The target is a DUF4276 family protein from unclassified Desulfobacteraceae.

Target sequence: MVLHIFTEEASFKLMTDYIVPQLLPEGVNFRVYTHQGKQDLEKALESTVPRISRMPGSRILITRDKDTADCRHLKNKLLKLIEEKCQCPYLVRIICHELECWYLGDLQAIKAAYPRFAPDKHINSSVFRNVDNIQNAPEKILNIVPELNKREYLPKLEFSRKVAAHLSVKRNTSTSFRHFVSAVKRLTAIA

Starting nanobody, numbered sequentially rather than by an antibody scheme: QVQLVESGGGLAQAGGSLRLSCAASGRTFSIEVMAWFRQPPGKEREFVAAGEYDDGKTYYADSVKGRFTISRDNAKNTVYLQMNSLKPEDTAVYYCAASLLDASSNPKYYQYWGQGTQVTVSS

Computed backbone of the complex, before any changes:
Amino acid sequence: MVLHIFTEEASFKLMTDYIVPQLLPEGVNFRVYTHQGKQDLEKALESTVPRISRMPGSRILITRDKDTADCRHLKNKLLKLIEEKCQCPYLVRIICHELECWYLGDLQAIKAAYPRFAPDKHINSSVFRNVDNIQNAPEKILNIVPELNKREYLPKLEFSRKVAAHLSVKRNTSTSFRHFVSAVKRLTAIA
Amino acid sequence: QVQLVESGGGLAQAGGSLRLSCAASGRTFSIEVMAWFRQPPGKEREFVAAGEYDDGKTYYADSVKGRFTISRDNAKNTVYLQMNSLKPEDTAVYYCAASLLDASSNPKYYQYWGQGTQVTVSS
Repeated sequence: MVLHIFTEEASFKLMTDYIVPQLLPEGVNFRVYTHQGKQDLEKALESTVPRISRMPGSRILITRDKDTADCRHLKNKLLKLIEEKCQCPYLVRIICHELECWYLGDLQAIKAAYPRFAPDKHINSSVFRNVDNIQNAPEKILNIVPELNKREYLPKLEFSRKVAAHLSVKRNTSTSFRHFVSAVKRLTAIA
Repeated sequence: QVQLVESGGGLAQAGGSLRLSCAASGRTFSIEVMAWFRQPPGKEREFVAAGEYDDGKTYYADSVKGRFTISRDNAKNTVYLQMNSLKPEDTAVYYCAASLLDASSNPKYYQYWGQGTQVTVSS
């Protein structure tokens, strides 16, 4: 059995390369396919996904950032690109709103990578009651992490490299992260 | 593709109970939502309840909240509707529906439908 994960960007692969092995049954392999944005991912859904889906033991997970779109409309668009063409078990997961919301779901992992960060000052604020609603998660991270607050933009790959190793599946408060974890387990469950 | 078969309909007295079942067959793996709709006599189809696969989250129309319970057996690909404290207004054809999308009260977002089962509640 091989789990094939399709995603938009390399920073997602950094996170999944750490998290996914912790979720998989023994003997199940995985591969993460990164793309050059939304249009490149959609081309893969029309061609690469159908081809991989015919390989014995394949399982397919499609992930995409929500951006500003409606989740239901976006998911329906992706499903229409692969519906009837995908021959193996598959699921679609929308990341709400982007990968950095998942890092904000585990403030302790950020603390482990950035020692000056103080999770206790933030964990109980209204913003962190639902991290999936944070509209500009990279900017939020810049504003709250002292080691980063002088940067103009979040260095997403550097941030992912430093934080991903400290992520806890159990600790994460993001609902979209939990749905991703559930999808990986559902696709790789031995029937 | 996906076939849905309802059962458990019939005649009940006001204040009574019924349990509806819907079995899904075919390519069911990617189903994210199973739901119940109903069509009362002379009225349009209306939402009753929905259940999501991932976190077991449930949704109810206001008119049935507290009286009806949706539940799901993932091993059997079956959804249930426990209907308690039945009223004559609950008389309708009940339809099972399935979606690859998130839950919605709008029937247009459901790709698969059963043939329906009649529920009649007498005074």

Every structure and binding effect here is computed, not measured.

## Mutant 1: positions 27, 54 and 101

Relative to the starting design, our first baseline, R27->E, D54->K and L101->G make the nanobody a far poorer predicted binder. The mutant has no reliable pose, so only the old contacts can guide us.

In CDR1, R27 hydrogen-bonds to the backbone of target C86. In CDR2, D54 forms salt bridges with target R93 and R186, which a lysine would be expected to repel. In CDR3, L101 rests against target R72, K75, N76 and L79, and glycine has no side chain to fill that space. Any of these losses could matter, and the baseline stays.

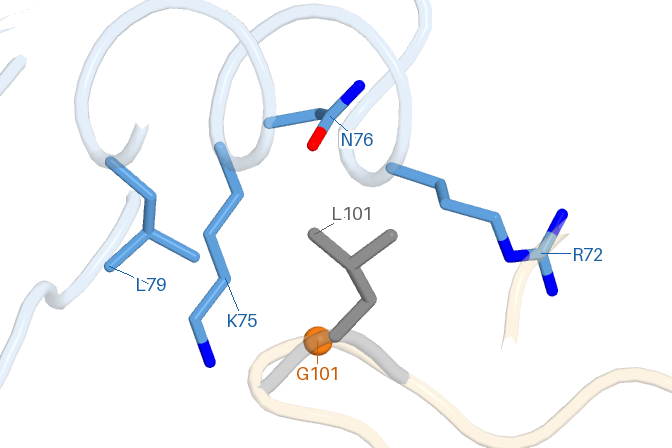
L101->G, laid onto the earlier pose beside target R72, K75, N76 and L79, with the old side chain gray, the new residue orange and the target blue. These views use one predicted model apiece and draw its polar contacts as dashes; the description keeps to bonds found in a majority of the models.

## Mutant 2: positions 29, 30 and 53

F29->W, S30->L and Y53->R are predicted to benefit binding. The larger W29 keeps phenylalanine's contact with target P89 and its backbone hydrogen bond to R186. It trades packing against target Y90, L91, R186 and L187 for contact with I190 and a hydrogen bond to the Y90 backbone. L30 gives up serine's bond to that backbone but offers target Y90 a more hydrophobic partner.

R53 lies against target R186, as the tyrosine did, despite their like charges. Elsewhere, binder R27 gains hydrogen bonds to target Y90 and the E83 backbone, while binder I31 and A103 lose backbone bonds. A better CDR1 fit is plausible, though no edit can take the credit alone. All three enter the baseline.

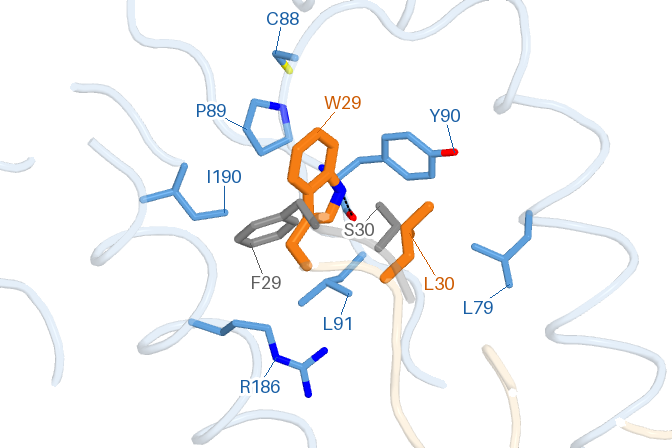
F29->W and S30->L with target P89, Y90, L91, R186 and I190.

## Mutant 3: positions 27 and 101

The modeled complex suggests that R27->T and L101->H loosen binding. Threonine appears too short to replace arginine's hydrogen bonds to target E83, C86 and Y90, and makes no stable contact.

H101 still sits against target R72 and K75 and now hydrogen-bonds to N76. Its neighbors fare less well: binder L100 leaves target L79, and binder D102 loses a salt bridge with target R72. Both loops have shed contacts, and neither edit is kept.

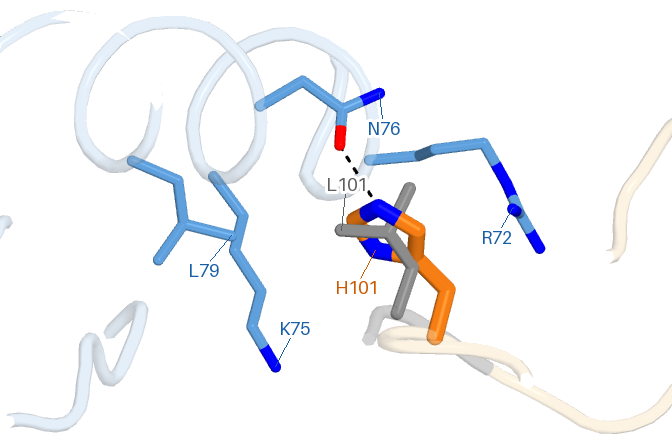
L101->H with target R72, K75, N76 and L79.

## Mutant 4: positions 101, 102 and 103

L101->T, D102->Y and A103->Y make the nanobody a better predicted binder than the baseline. The smaller T101 retains contact with target R72 and K75 but drops N76. Y102 exchanges aspartate's salt bridge with target R72 for packing against C71, R72 and K75, plus a hydrogen bond from its own backbone to R72. Y103 also bonds to R72 through its backbone, where alanine only grazed it.

Arginine and lysine have long hydrocarbon stems, which may explain why a ring can serve here in place of an opposite charge. Binder D54 and D55 also pick up target H179, although binder L100 loses its contacts with K75 and L79. The three edits are carried forward.

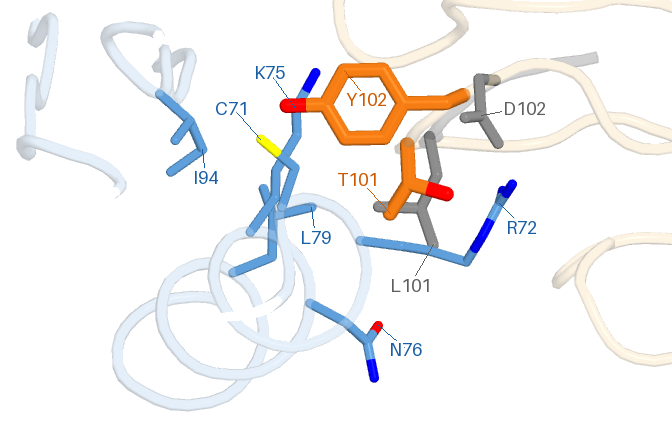
L101->T and D102->Y with target C71, R72, K75 and N76.

## Mutant 5: positions 27, 53 and 109

R27->V, R53->L and Y109->K are predicted to be very harmful to binding. Valine cannot supply arginine's side-chain hydrogen bonds, so position 27 again loses target E83, C86 and Y90. L53 removes the like charge near target R186 but hardly reaches that residue.

In CDR3, K109 still lies against target R72, now placing one positive charge beside another. That repulsion and the lost CDR1 bonds probably outweigh the return of binder I31's backbone bond to target R186. The baseline stands.

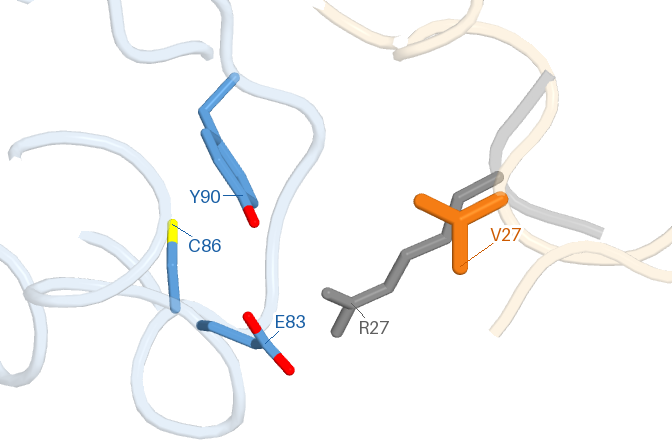
R27->V with target E83, C86 and Y90.

## Mutant 6: positions 30, 32 and 103

The model suggests that L30->E, E32->N and Y103->F loosen binding greatly, and it cannot place this mutant with confidence. In the baseline, E32 forms salt bridges with target K75, R93 and R186, which neutral asparagine cannot reproduce. E30 also puts a charge where leucine covered target Y90.

These look like costlier changes than removing the hydroxyl of Y103, whose bond to target R72 uses its backbone. Without a pose that remains an inference. None of the edits is kept.

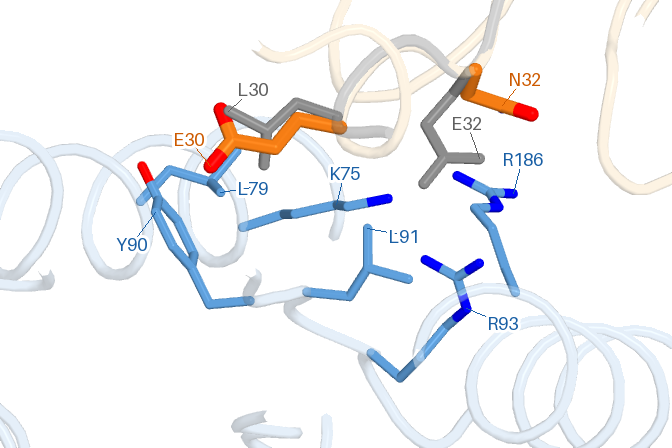
E32->N and L30->E, laid onto the earlier pose beside target K75, Y90, R93 and R186.

## Mutant 7: positions 29, 53 and 102

Against the baseline, W29->Y, R53->Y and Y102->S give a poorer predicted binder. Y29 preserves most of tryptophan's contacts, but packs against target Y90 instead of bonding to its backbone. Y53 only brushes target R186.

S102 can hydrogen-bond to target R72, yet lacks the ring that covered C71, R72 and K75, a likely cost. Binder I31 regains its bond to target R186, while binder D55 loses its bond to H179. We keep the baseline.

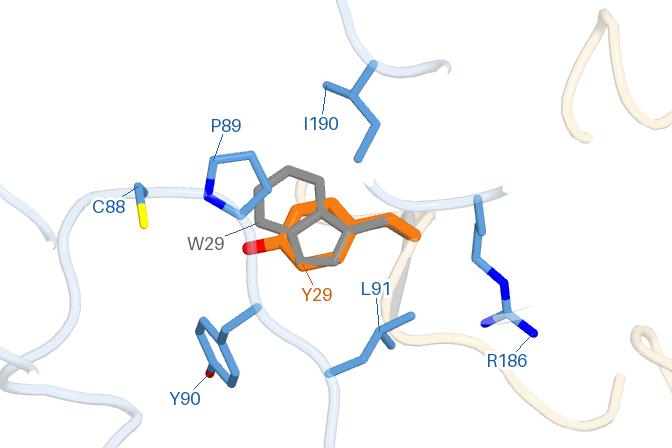
W29->Y with target P89, Y90, R186 and I190.

## Mutant 8: positions 102, 103 and 111

For predicted binding, Y102->F, Y103->L and Q111->S are strongly detrimental. F102 touches only target R72, losing tyrosine's packing against C71 and K75 and its backbone bond. L103 and S111 make no lasting contact, where Y103 bonded to target R72 and Q111 grazed N76.

Binder T101 and Y109 also leave target R72, suggesting that CDR3 loosens as a whole. Even a conservative swap can accompany a large loss, although the missing hydroxyl cannot be blamed alone. The edits are discarded.

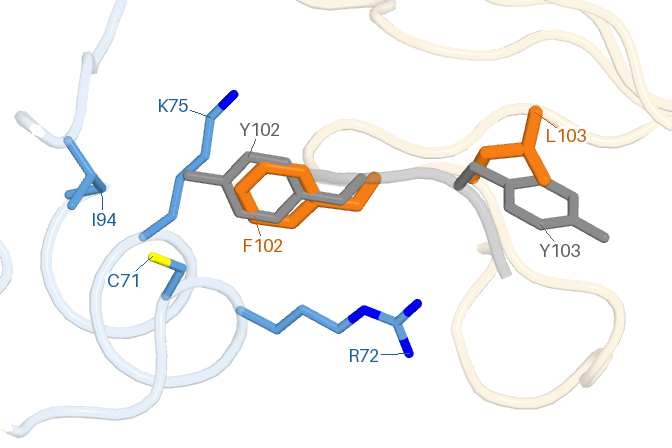
Y102->F and Y103->L with target C71, R72 and K75.

## Mutant 9: positions 100 and 109

The modeled complex suggests that L100->W and Y109->D tighten binding. Leucine made only glancing contact with target K75 and L79. Tryptophan spreads across L79, K80 and E83 on the target helix and hydrogen-bonds to N76, apparently using surface that was left uncovered.

D109 keeps tyrosine's contact with target R72 and adds a salt bridge, complementing the charge that lysine opposed in mutant 5. Either edit or both may drive the gain, and both join the baseline.

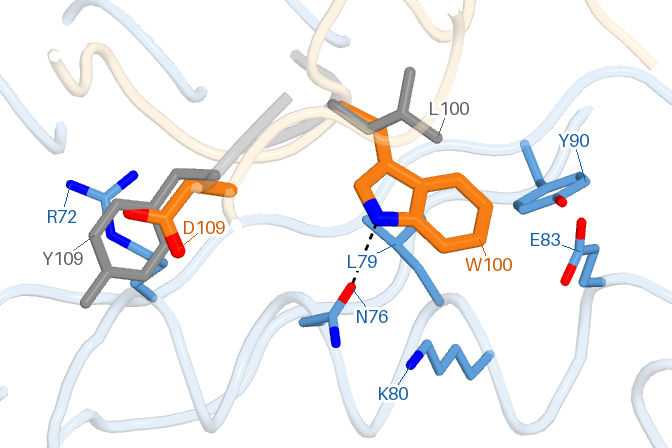
L100->W and Y109->D with target R72, N76, L79, K80 and E83.

## Mutant 10: positions 53 and 102

R53->Y and Y102->D, both reversions to starting residues, make the nanobody a poorer predicted binder. Y53 packs against target R186 without a like charge, and binder I31 recovers its backbone bond there.

D102, however, scarcely touches target R72 and does not restore its earlier salt bridge. Losing tyrosine's coverage of target C71, R72 and K75 is the likelier cost: an opposite charge helps little unless it is well placed. The baseline is unchanged.

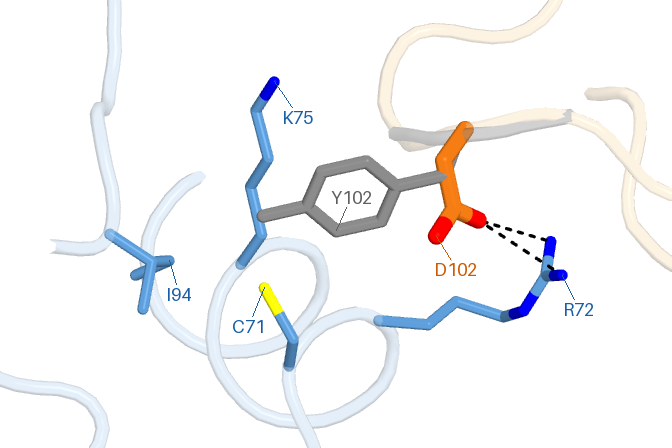
Y102->D with target C71, R72 and K75.

## Mutant 11: positions 102, 103 and 111

Y102->S, Y103->A and Q111->D are expected to harm binding severely. Both backbone bonds to target R72 survive, and S102 and binder T101 add hydrogen bonds to it. Binder Q1 gains one to target E84, while D111 stays as marginal to target N76 as glutamine was.

What disappears is the packing of Y102 against target C71, R72 and K75. Extra hydrogen bonds seem a poor substitute for it, though the contacts may not explain the full size of the drop. The mutant is set aside.

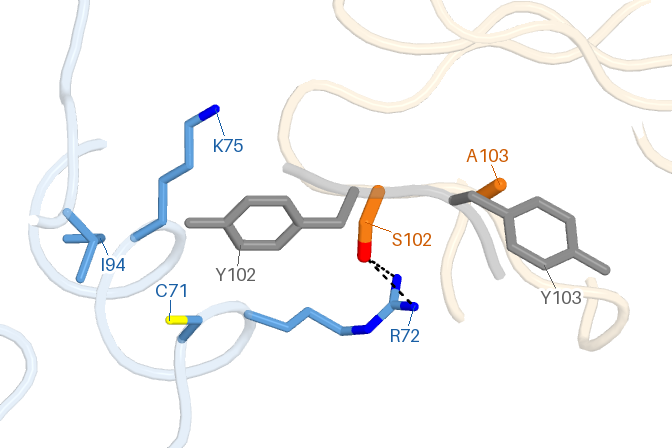
Y102->S and Y103->A with target C71, R72 and K75.

## Mutant 12: positions 30 and 53

In the model, L30->F and R53->L weaken binding relative to the baseline. F30 still packs against target Y90, and L53 against R186, now without a like charge. Binder R27 loses its bond to the target E83 backbone, but binder W29, I31 and T101 gain contacts with target C88, R186 and R72, respectively.

The contacts do not clearly explain this result. L30 and R53 remain.

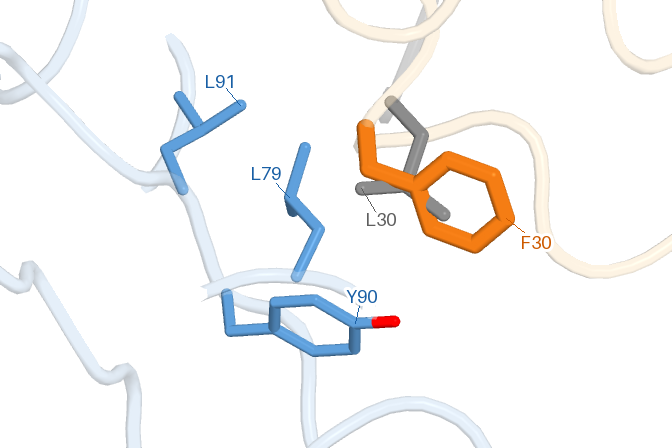
L30->F with target L79, Y90 and L91.

## Mutant 13: positions 102 and 109

Y102->H and D109->R yield a much poorer predicted binder, which adopts a different pose. H102 leaves target C71 and R72 and lies against K75, L79, Y90, L91 and V92, bonding to the V92 backbone. R109 abandons target R72 for a salt bridge with E84 and a bond to the C86 backbone.

Turning an attraction to R72 into a repulsion may drive the move. The new contacts belong to a less favored arrangement, so the baseline holds.

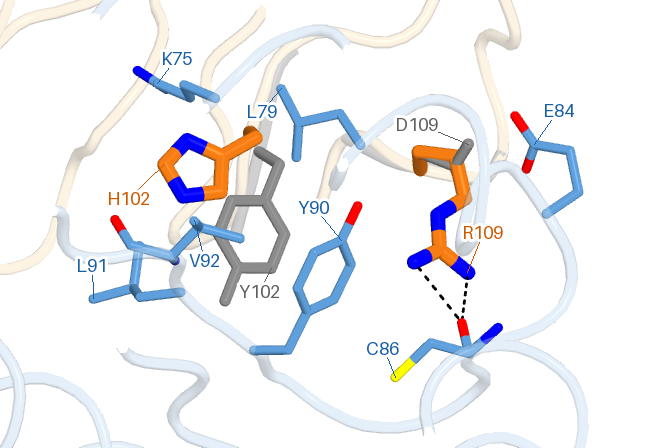
Y102->H and D109->R, with the old binder laid onto the new pose beside target K75, L79, E84, C86, Y90 and V92.

## Mutant 14: positions 100, 101 and 111

W100->K, T101->E and Q111->S are predicted to do major harm to binding. K100 makes a salt bridge with target E83 but gives up tryptophan's broad packing and its bond to N76. T101 touches target R72, K75 and N76 in this baseline, whereas E101 keeps only N76 and pairs with neither positive residue. S111 loses a faint contact with N76.

Binder Y102 also loses target C71, K75 and its backbone bond to R72. One new ion pair and a regained bond from binder R27 to target Y90 apparently cannot repay so much lost packing. The edits are dropped.

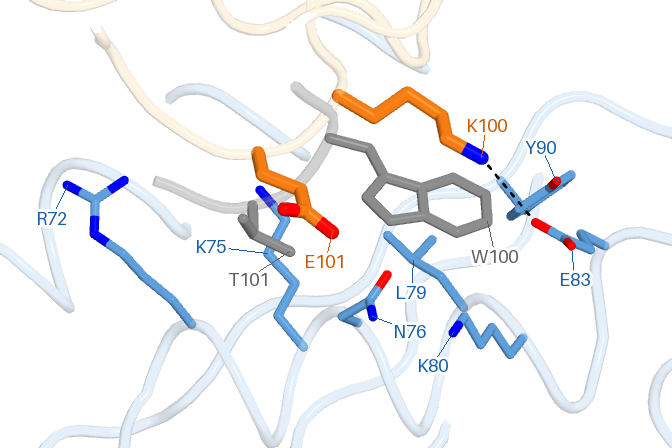
W100->K and T101->E with target R72, K75, N76, L79, K80 and E83.

## Mutant 15: positions 29, 100 and 101

The modeled complex suggests that W29->F, W100->L and T101->L, all reversions, loosen binding sharply. F29 keeps target P89 and the backbone bond to R186, and trades I190 for packing against L91, R186 and L187. Binder R27 loses its bond to target C86.

L101 retains threonine's contacts and adds a backbone bond to target K75. L100 bonds to K75 through its backbone too, but loses everything tryptophan did at target N76, L79, K80 and E83, plausibly the largest cost. The baseline is retained.

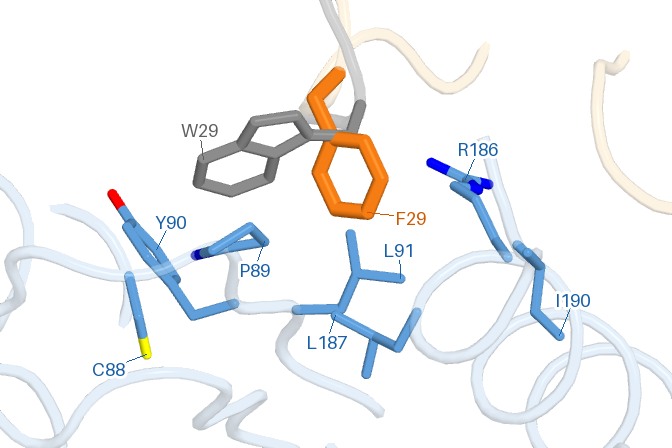
W29->F with target P89, L91, R186, L187 and I190.

## What the target wants

The best design is mutant 9, which combines F29->W, S30->L, Y53->R, L100->W, L101->T, D102->Y, A103->Y and Y109->D. It has a confidently modeled interface and is predicted to bind far better than the starting nanobody.

Its sequence: QVQLVESGGGLAQAGGSLRLSCAASGRTWLIEVMAWFRQPPGKEREFVAAGERDDGKTYYADSVKGRFTISRDNAKNTVYLQMNSLKPEDTAVYYCAASWTYYSSNPKDYQYWGQGTQVTVSS

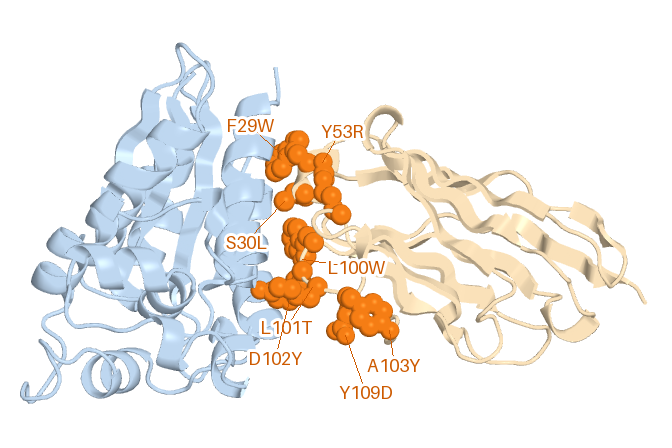
The whole final complex, with the target pale blue, the binder pale orange and the side chains that differ from the start as orange spheres.

Because edits always came in groups, preferences at single positions are inferences. In CDR3, the predictions favor large aromatic side chains against the target helix: W100 over N76, L79, K80 and E83, and Y102 over C71, R72 and K75. A compact T101 sits between them, Y103 bonds to target R72 through its backbone, and an acidic D109 pairs with the same arginine.

In CDR1, they favor the long hydrogen-bond donor R27 for the target E83 and C86 backbones, W29 against P89 and I190, and a hydrophobic L30 on Y90. Binder E32 and D54 supply negative charge to target R93 and R186, with E32 also reaching K75, while binder D55 bonds to H179. R53 is favored in this combination despite neighboring target R186, for reasons the contacts leave unclear.

The predictions argue against shortening residue 27, removing the negative charge at 32 or 54, placing a positive charge at 109, and trading W100 or Y102 for smaller or charged side chains, even when that buys a new hydrogen bond or salt bridge.